Student: How does a binder grip a site where a few greasy side chains lie among flexible loops and many charges? The target is a Tse2 ADP-ribosyltransferase toxin domain-containing protein from leotiomyceta.

Target sequence: MSRFIARFSIFPKELFRLNNGNTIRIRDRAVKRVGSFDVTTEDGKVKPKAVDHPDTYQPPNGASMRPNTKTQHDLVKNFIGKDMIVYSVPLGTKLPDDLTLVHEKGDHFSLQPTREMTLEEFNSKINEFYRMSAKQFTREQWLEAYPSPSETA

Starting helical minibinder: MLEELYDLLEEVYDLAEEYFDDSDDARDMFDMFMWSLEEALDSDDFTEEELQEALSAFQKYMQYFQDHNPEIYDILSALREKFQEYFREKKSR

The predicted pose of the binder on its target:
């Protein structure tokens, strides 16, 4: 009885990630004083929690992504970071063996490790994946290309 | 001054955790807003015009919370005032 909907090795649909700048820096609760976070490391390691502990899985544990939903539109429109970009990963994109895509709930997906790795390694793997597999949009370009939501959740 | 801003950010986040459930789209908007504000604070080249744009976007989030959670609204108002004060001092140096 998994605490998430599904896990994929291939993108089941086009998904987007909003980022400030073209370098993703995964935020670690273990060293971060305040604010939002992406993972909580244990001894400097990001754990493959969805793989190892599906029945007790608790988000977050990876890089957030969403399809073309109202929520994604609201996020793109309202982000106040100065260097906003939107990564787009197409349907059918294959993941490397050490990454997996977790459909957690609703329209929220998370790109996560399949094995234990350091935060530095995870950042490297995530950035390499997006560099090789994603198109980049500015806010204005993305809203022009995707003028309205195409999914409800 | 910067430390005071991070203290207020921590308080806002703690209060937001009390009022959101995991399925609330408002939580996602709040998290994105807080992240973007933290990124703006880390920038050395933030201009007065960019500050006004950031405060305008901040107002949209404050409006949401005014209707849904007045306690968070009050703390965000204090954060906005500290944000303005910080950039005013930075500009005057």
């Amino acid at each position: 009885m998994s605490r998430f909907i599904a896990r994929f090795s291939i993108f089941p649909k086009e998904l987007f990630r909003l980022n400030n700048g073209n370098t993703i820096r995964i935020r670690d609760r273990a060293v971060k004083r305040v604010g939002s976070f992406d993972v909580t490391t244990e001894d400097g390691k990001v754990k493959p929690k969805a793989v190892d502990h599906p029945d007790t899985y608790q988000p977050p544990n990876g890089a957030s992504m969403r399809p073309n939903t109202k929520t994604q539109h609201d996020l793109v429109k309202n982000f106040i970071g100065k260097d906003m970009i939107v990564y787009s990963v197409p349907l059918g994109t294959k993941l490397p063996d050490d990454l997996t895509l977790v459909h957690e709930k609703g329209d929220h997906f998370s790109l996560q490790p399949t094995r234990e790795m350091t935060l530095e390694e995870f950042n490297s793997k995530i950035n390499e994946f997006y560099r090789m597999s994603a198109k980049q949009f500015t806010r204005e370009q993305w809203l022009e290309a995707y003028p309205s939501p195409s999914e409800t959740a | 001054m910067l430390e005071e801003l991070y203290d207020l950010l921590e308080e806002v986040y703690d209060l937001a955790e009390e009022y959101f459930d995991d399925s609330d789209d408002a939580r996602d908007m709040f998290d994105m807003f807080m992240w973007s504000l933290e990124e703006a604070l880390d920038s050395d080249d933030f201009t007065e015009e960019e500050l006004q744009e950031a405060l305008s976007a901040f107002q949209k989030y404050m409006q949401y919370f005014q209707d849904h959670n007045p306690e968070i609204y009050d703390i965000l108002s204090a954060l906005r005032e500290k944000f303005q004060e910080y950039f005013r001092e930075k500009k005057s140096r």

Tutor: It has to cover the grease while accommodating the charges. Here the binder's second helix lies against the target's Leu18, Leu75, Phe79 and Ile80, with acids reaching toward nearby arginines and lysines. All structures and binding changes we discuss are computed predictions, not observations.

Student: What does the binder replacement D31E do?

Tutor: Predicted affinity decreases. Asp31 only grazes the target's Ser36, and with the longer glutamate the binder has no reliable placement. So faint a contact leaves the loss unexplained.

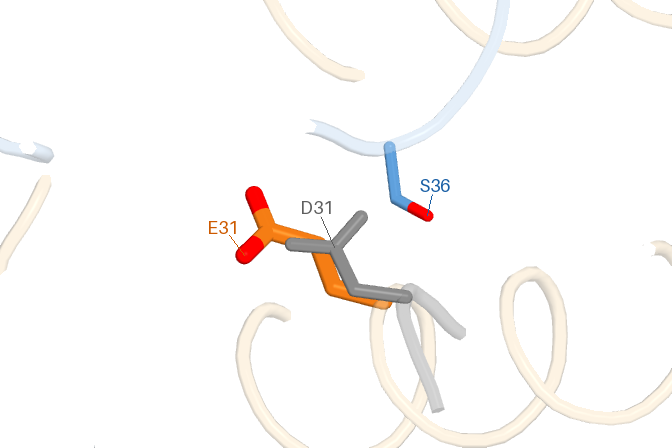
D31E beside the target's Ser36, with the old side chain gray, the new one orange and target residues blue. These views use one predicted model apiece and draw its polar contacts as dashes; the description keeps to bonds found in a majority of the models.

Student: And E50K?

Tutor: The modelled interaction gets weaker. Glu50 rests against the target's Lys82, so a lysine here may be repelled, though the candidate's position is too uncertain to tell.

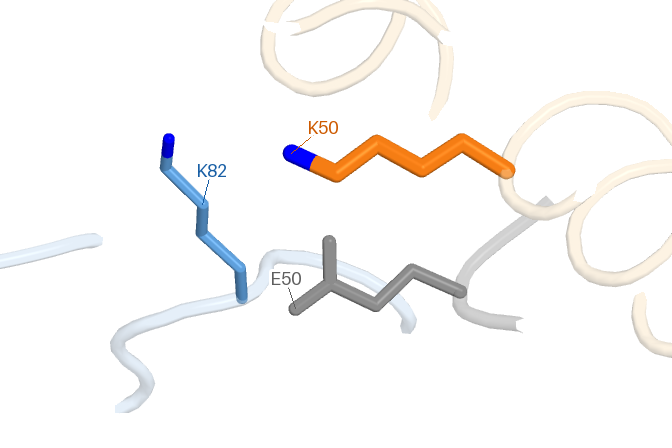
E50K with the target's Lys82.

Student: What about D42E with A57N?

Tutor: A large predicted gain, making this the parent sequence. Asp42 has no steady contact, whereas the longer Glu42 forms a salt bridge with the target's Arg25. Ala57 touches the target's Ile80; Asn57 instead lies against its Asn78 and hydrogen-bonds to its Phe79 backbone. Both add plausible polar pairings, and their contributions cannot be separated.

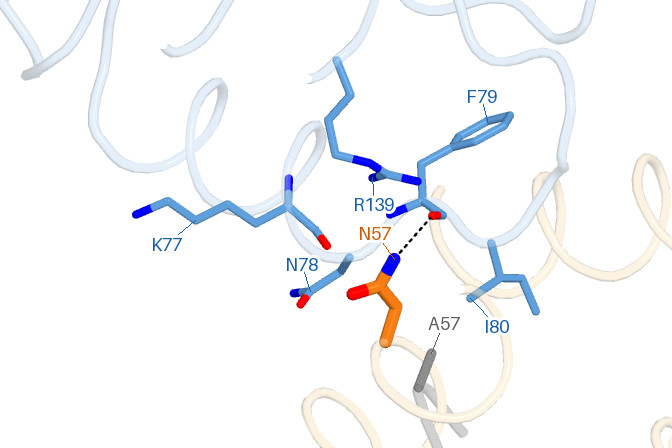
A57N among the target's Lys77, Asn78, Phe79, Ile80 and Arg139.

Student: How does L37Q with E38D fare?

Tutor: Predicted affinity decreases sharply, and no dependable arrangement emerges. In the parent sequence, Leu37 covers the target's Ile80 and Glu38 pairs with its Lys32. Glutamine may suit that greasy neighbor poorly, or aspartate may fall short of the lysine.

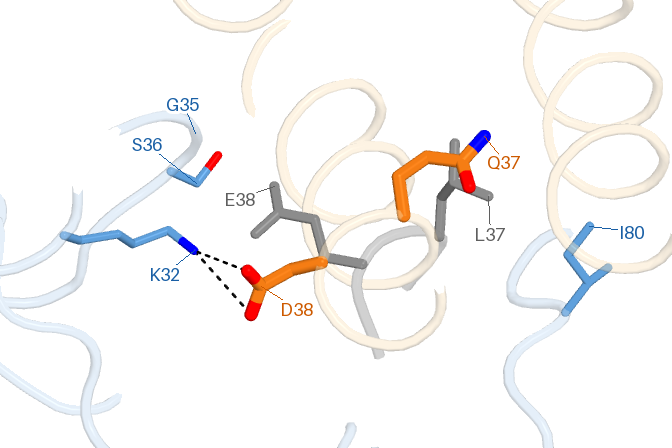
L37Q and E38D with the target's Lys32, Gly35, Ser36 and Ile80.

Student: Suppose we combine D28T, D31N and M32S?

Tutor: The modelled interaction gets stronger, and all three enter the parent sequence. Thr28 gives up the aspartate's salt bridge to the target's Arg66, Asn31 has no steady partner, and Ser32 touches the target's Leu75 as methionine did. Elsewhere, the binder's Ser36 and Tyr61 gain contact with the target's Ile80, while its Met29 leaves Leu75. Less bulk and charge may let the helix settle differently, but no single replacement can be credited.

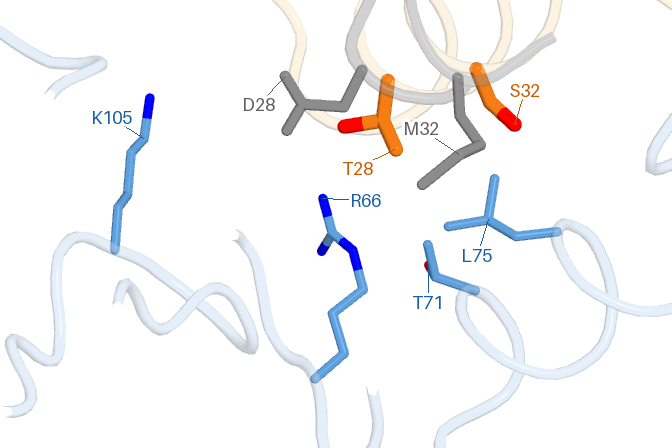
D28T and M32S near the target's Arg66, Thr71, Leu75 and Lys105.

Student: What happens with K60W?

Tutor: Predicted affinity increases, so Trp60 is carried forward. Lysine lies against the target's Asn78, while tryptophan spans both Asn78 and Asp74. Its broad ring probably covers more of that helix, showing that polar residues also offer packing surface. The binder's Met29 regains the target's Leu75 too.

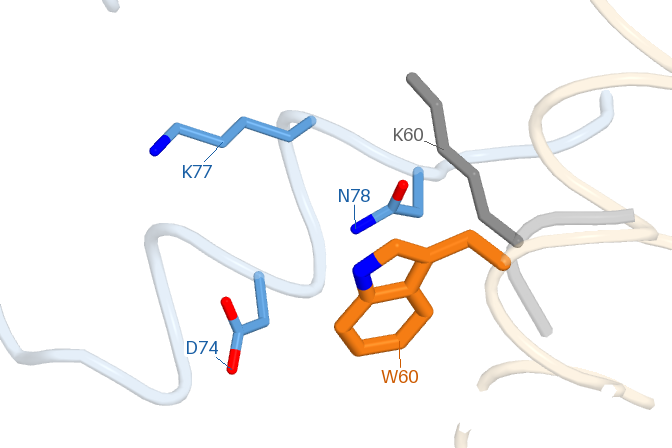
K60W beside the target's Asp74, Lys77 and Asn78.

Student: And M29L, E50M and W60M together?

Tutor: They bring a large predicted loss, with no trustworthy pose. The original side chains touch the target's Leu75, Lys82 and Asp74–Asn78 surface, respectively. Three contact points change at once, so the cause stays open.

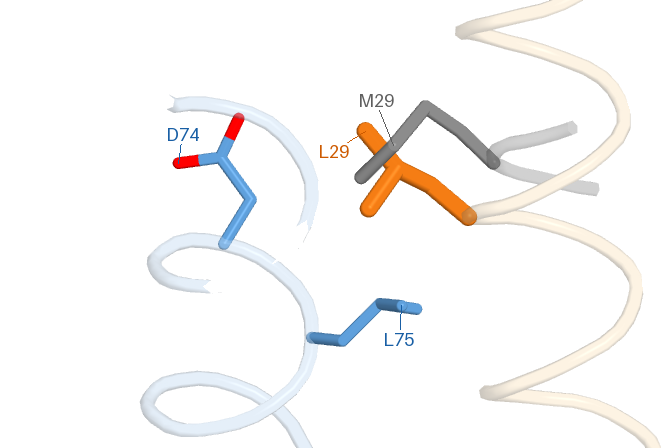
M29L with the target's Asp74 and Leu75.

Student: What of V12I, W35Q and E53L?

Tutor: The modelled interaction weakens. Position 12 has no steady target contact either way. Trp35 covers the target's Leu18, Asn19, Arg27 and Phe79, whereas glutamine keeps only Arg27, with a hydrogen bond. Leu53 forfeits the glutamate's salt bridge to the target's Arg139, though it also removes a like charge near its Glu140. The binder's Glu39 loses its polar bonds as well. Reduced coverage and pairing could both matter.

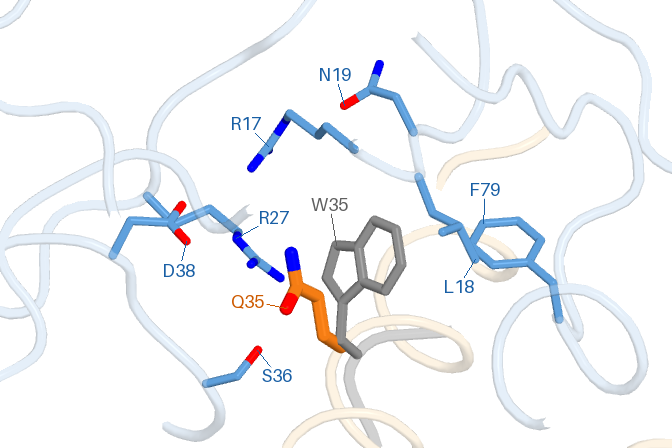
W35Q amid target residues including Leu18, Asn19, Arg27 and Phe79.

Student: How about W35Y with Y61M?

Tutor: Predicted affinity falls steeply, and the docking becomes uncertain. Tyrosine may not cover tryptophan's whole patch, and methionine lacks the ring that Tyr61 lays on the target's Asn78 and Ile80. Either could be responsible.

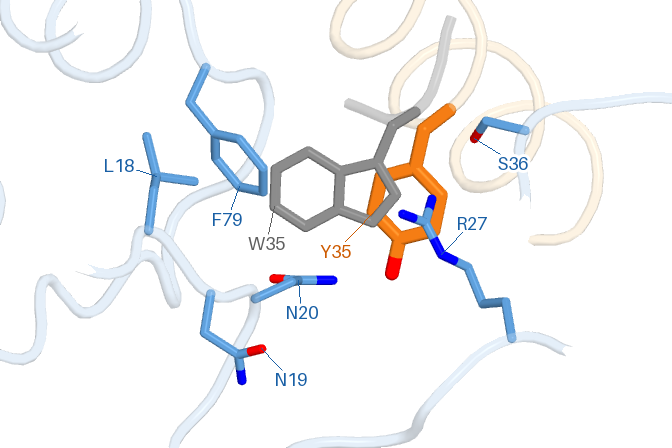
W35Y with target residues including Leu18, Asn19, Arg27 and Phe79.

Student: What does E50M with S56K give?

Tutor: A large predicted loss. Met50 touches the target's Ile80 and Gly81 as well as Lys82, and position 56 remains without a steady partner. Meanwhile, the binder's Glu38 loses a hydrogen bond to the target's Ser36, and its Phe46 and Ala54 leave the target's Lys82 and Ile80. More contact at one position can accompany a poorer fit overall.

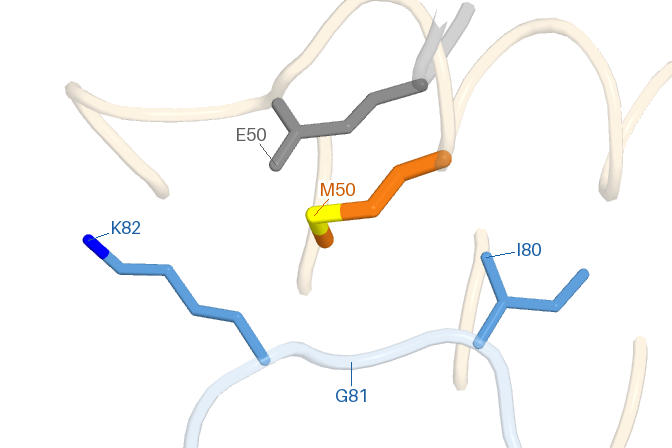
E50M by the target's Ile80, Gly81 and Lys82, with the old binder laid onto the new pose.

Student: And Y13L, S36Q and E39T?

Tutor: The modelled interaction gets much weaker, leaving the binder's placement unresolved. Tyr13 hydrogen-bonds to the target's Ser36 backbone, which leucine's side chain cannot do. The binder's own Ser36 sits against the target's Phe79 and Ile80, where glutamine may be too bulky. Threonine lacks the charge and reach with which Glu39 engages the target's Arg25 and Asn20.

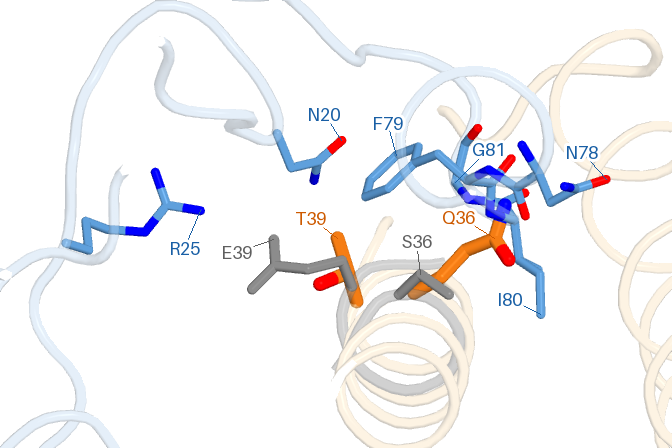
S36Q and E39T laid onto the earlier design's pose, near target residues including Asn20, Arg25, Phe79 and Ile80.

Student: What if W35Q is paired with E50M?

Tutor: Predicted affinity drops greatly. There is no reliable complex to inspect, but the pair removes both the ring on the target's Leu18 and Phe79 and the acid beside its Lys82.

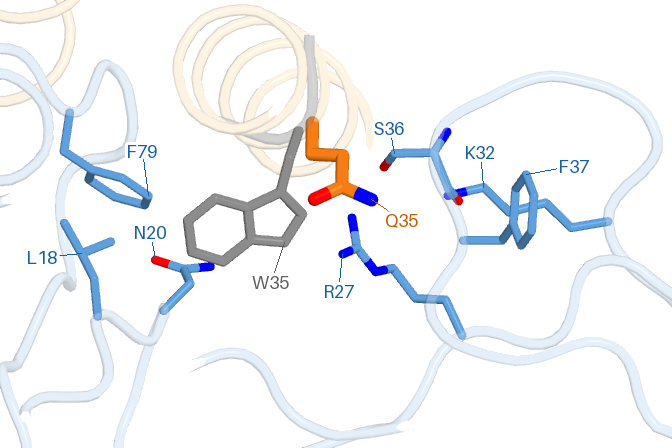
W35Q laid onto the earlier design's pose, near target residues including Leu18, Arg27 and Phe79.

Student: How does D25S with M29L do?

Tutor: The predicted loss is large, with no convincing pose. Asp25 has no steady contact in the parent sequence, while Met29 touches the target's Leu75. Branched leucine might fit there less well, though an indirect role for the aspartate remains possible.

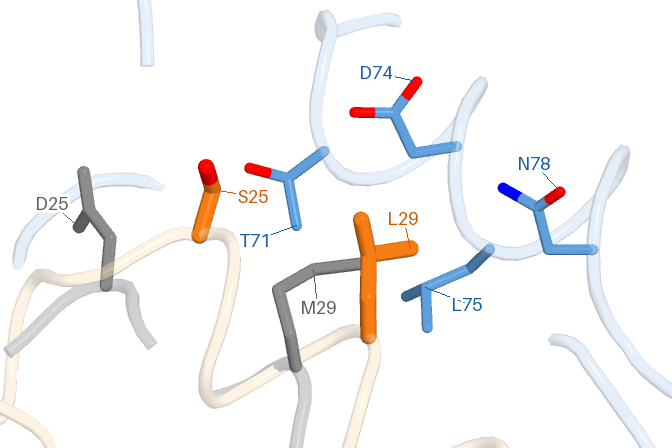
D25S and M29L near the target's Thr71, Asp74, Leu75 and Asn78.

Student: And E50M alone?

Tutor: The modelled interaction gets far weaker. Methionine only brushes the target's Lys82, and the binder's Ser32 and Ala40 lose the target's Leu75 and Ile80. Since lysine also brings a predicted loss here, an acid near Lys82 seems useful, even without a salt bridge. This replacement could account for much of the loss in the combinations containing it.

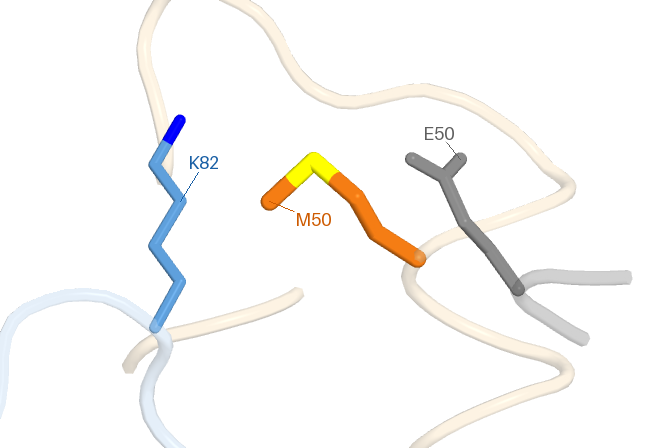
E50M beside the target's Lys82, with the old binder laid onto the new pose.

Student: What about W35Q with E38M?

Tutor: Predicted affinity decreases greatly, and the binder finds no well-defined position. Besides losing the tryptophan ring, it loses Glu38's salt bridge to the target's Lys32 and hydrogen bonds to its Ser36. Methionine has similar length but cannot supply that chemistry.

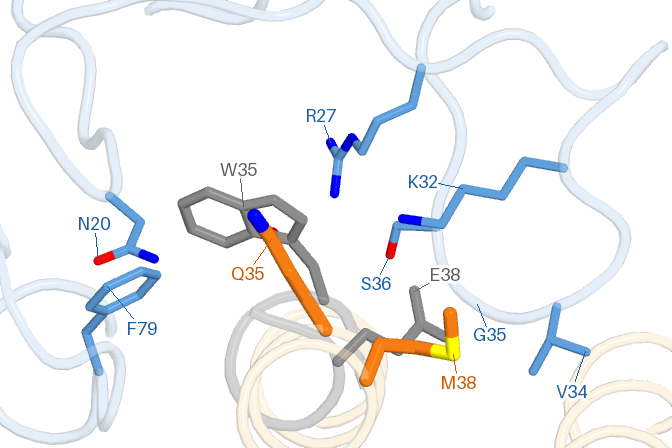
W35Q and E38M with target residues including Arg27, Lys32, Ser36 and Phe79.

Student: And M29L, S36G and E53L?

Tutor: A large predicted loss. Leu29 still touches the target's Leu75 and adds its Asp74, but Gly36 scarcely meets its Phe79 and Ile80. Leu53 trades the salt bridge with the target's Arg139 for contact with Ile80, which the binder's Phe33 leaves. Glycine may also loosen the helix, though the causes remain entangled.

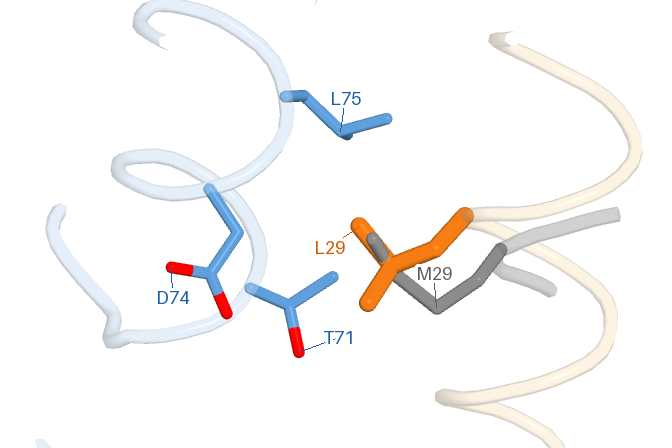
M29L near the target's Thr71, Asp74 and Leu75.

Student: Which design comes out best?

Tutor: The parent sequence carrying D28T, D31N, M32S, D42E, A57N and K60W. Its predicted affinity is far above the starting design's, and its modelled interface is confident.

Final sequence: MLEELYDLLEEVYDLAEEYFDDSDDARTMFNSFMWSLEEALESDDFTEEELQEALSNFQWYMQYFQDHNPEIYDILSALREKFQEYFREKKSR

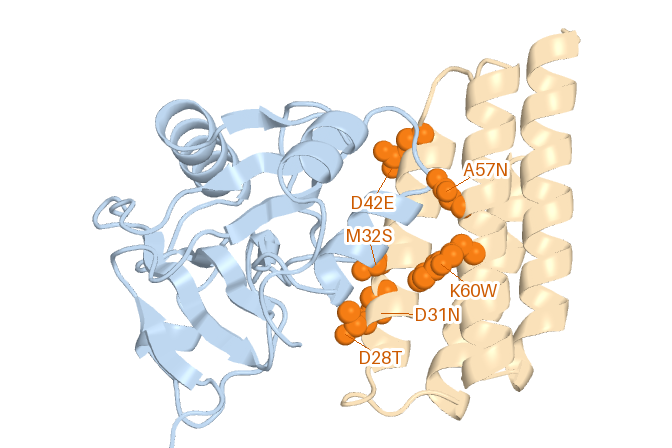
The final complex, with the target pale blue, the binder pale orange and side chains that differ from the start as orange spheres.

Student: So what does this target want from a binder?

Tutor: The predictions favor nonpolar coverage bordered by well-placed polar groups. The binder's Phe33, Leu37, Ala40, Ala54, Phe58 and Tyr61 surround the target's Ile80, with a small serine at binder position 36. Trp35 covers the target's Leu18 and Phe79, and Met29 and Ser32 meet its Leu75. Trp60 lies over the target's Asp74 and Asn78, while Asn57 and Tyr13 hydrogen-bond to target backbone.

They also favor glutamates at binder positions 38, 39, 50 and 53, facing the target's Lys32, Arg25, Lys82 and Arg139. Glu42's salt bridge does not persist in the final model, so its role is less clear.

The clearest things to avoid are methionine or lysine at position 50, and glutamate at 31, as tested on the starting design. The predictions also discourage shrinking the aromatics, resizing the binder's Ser36, putting leucine at 29 or stripping the other interface acids, although that evidence comes only from combined replacements.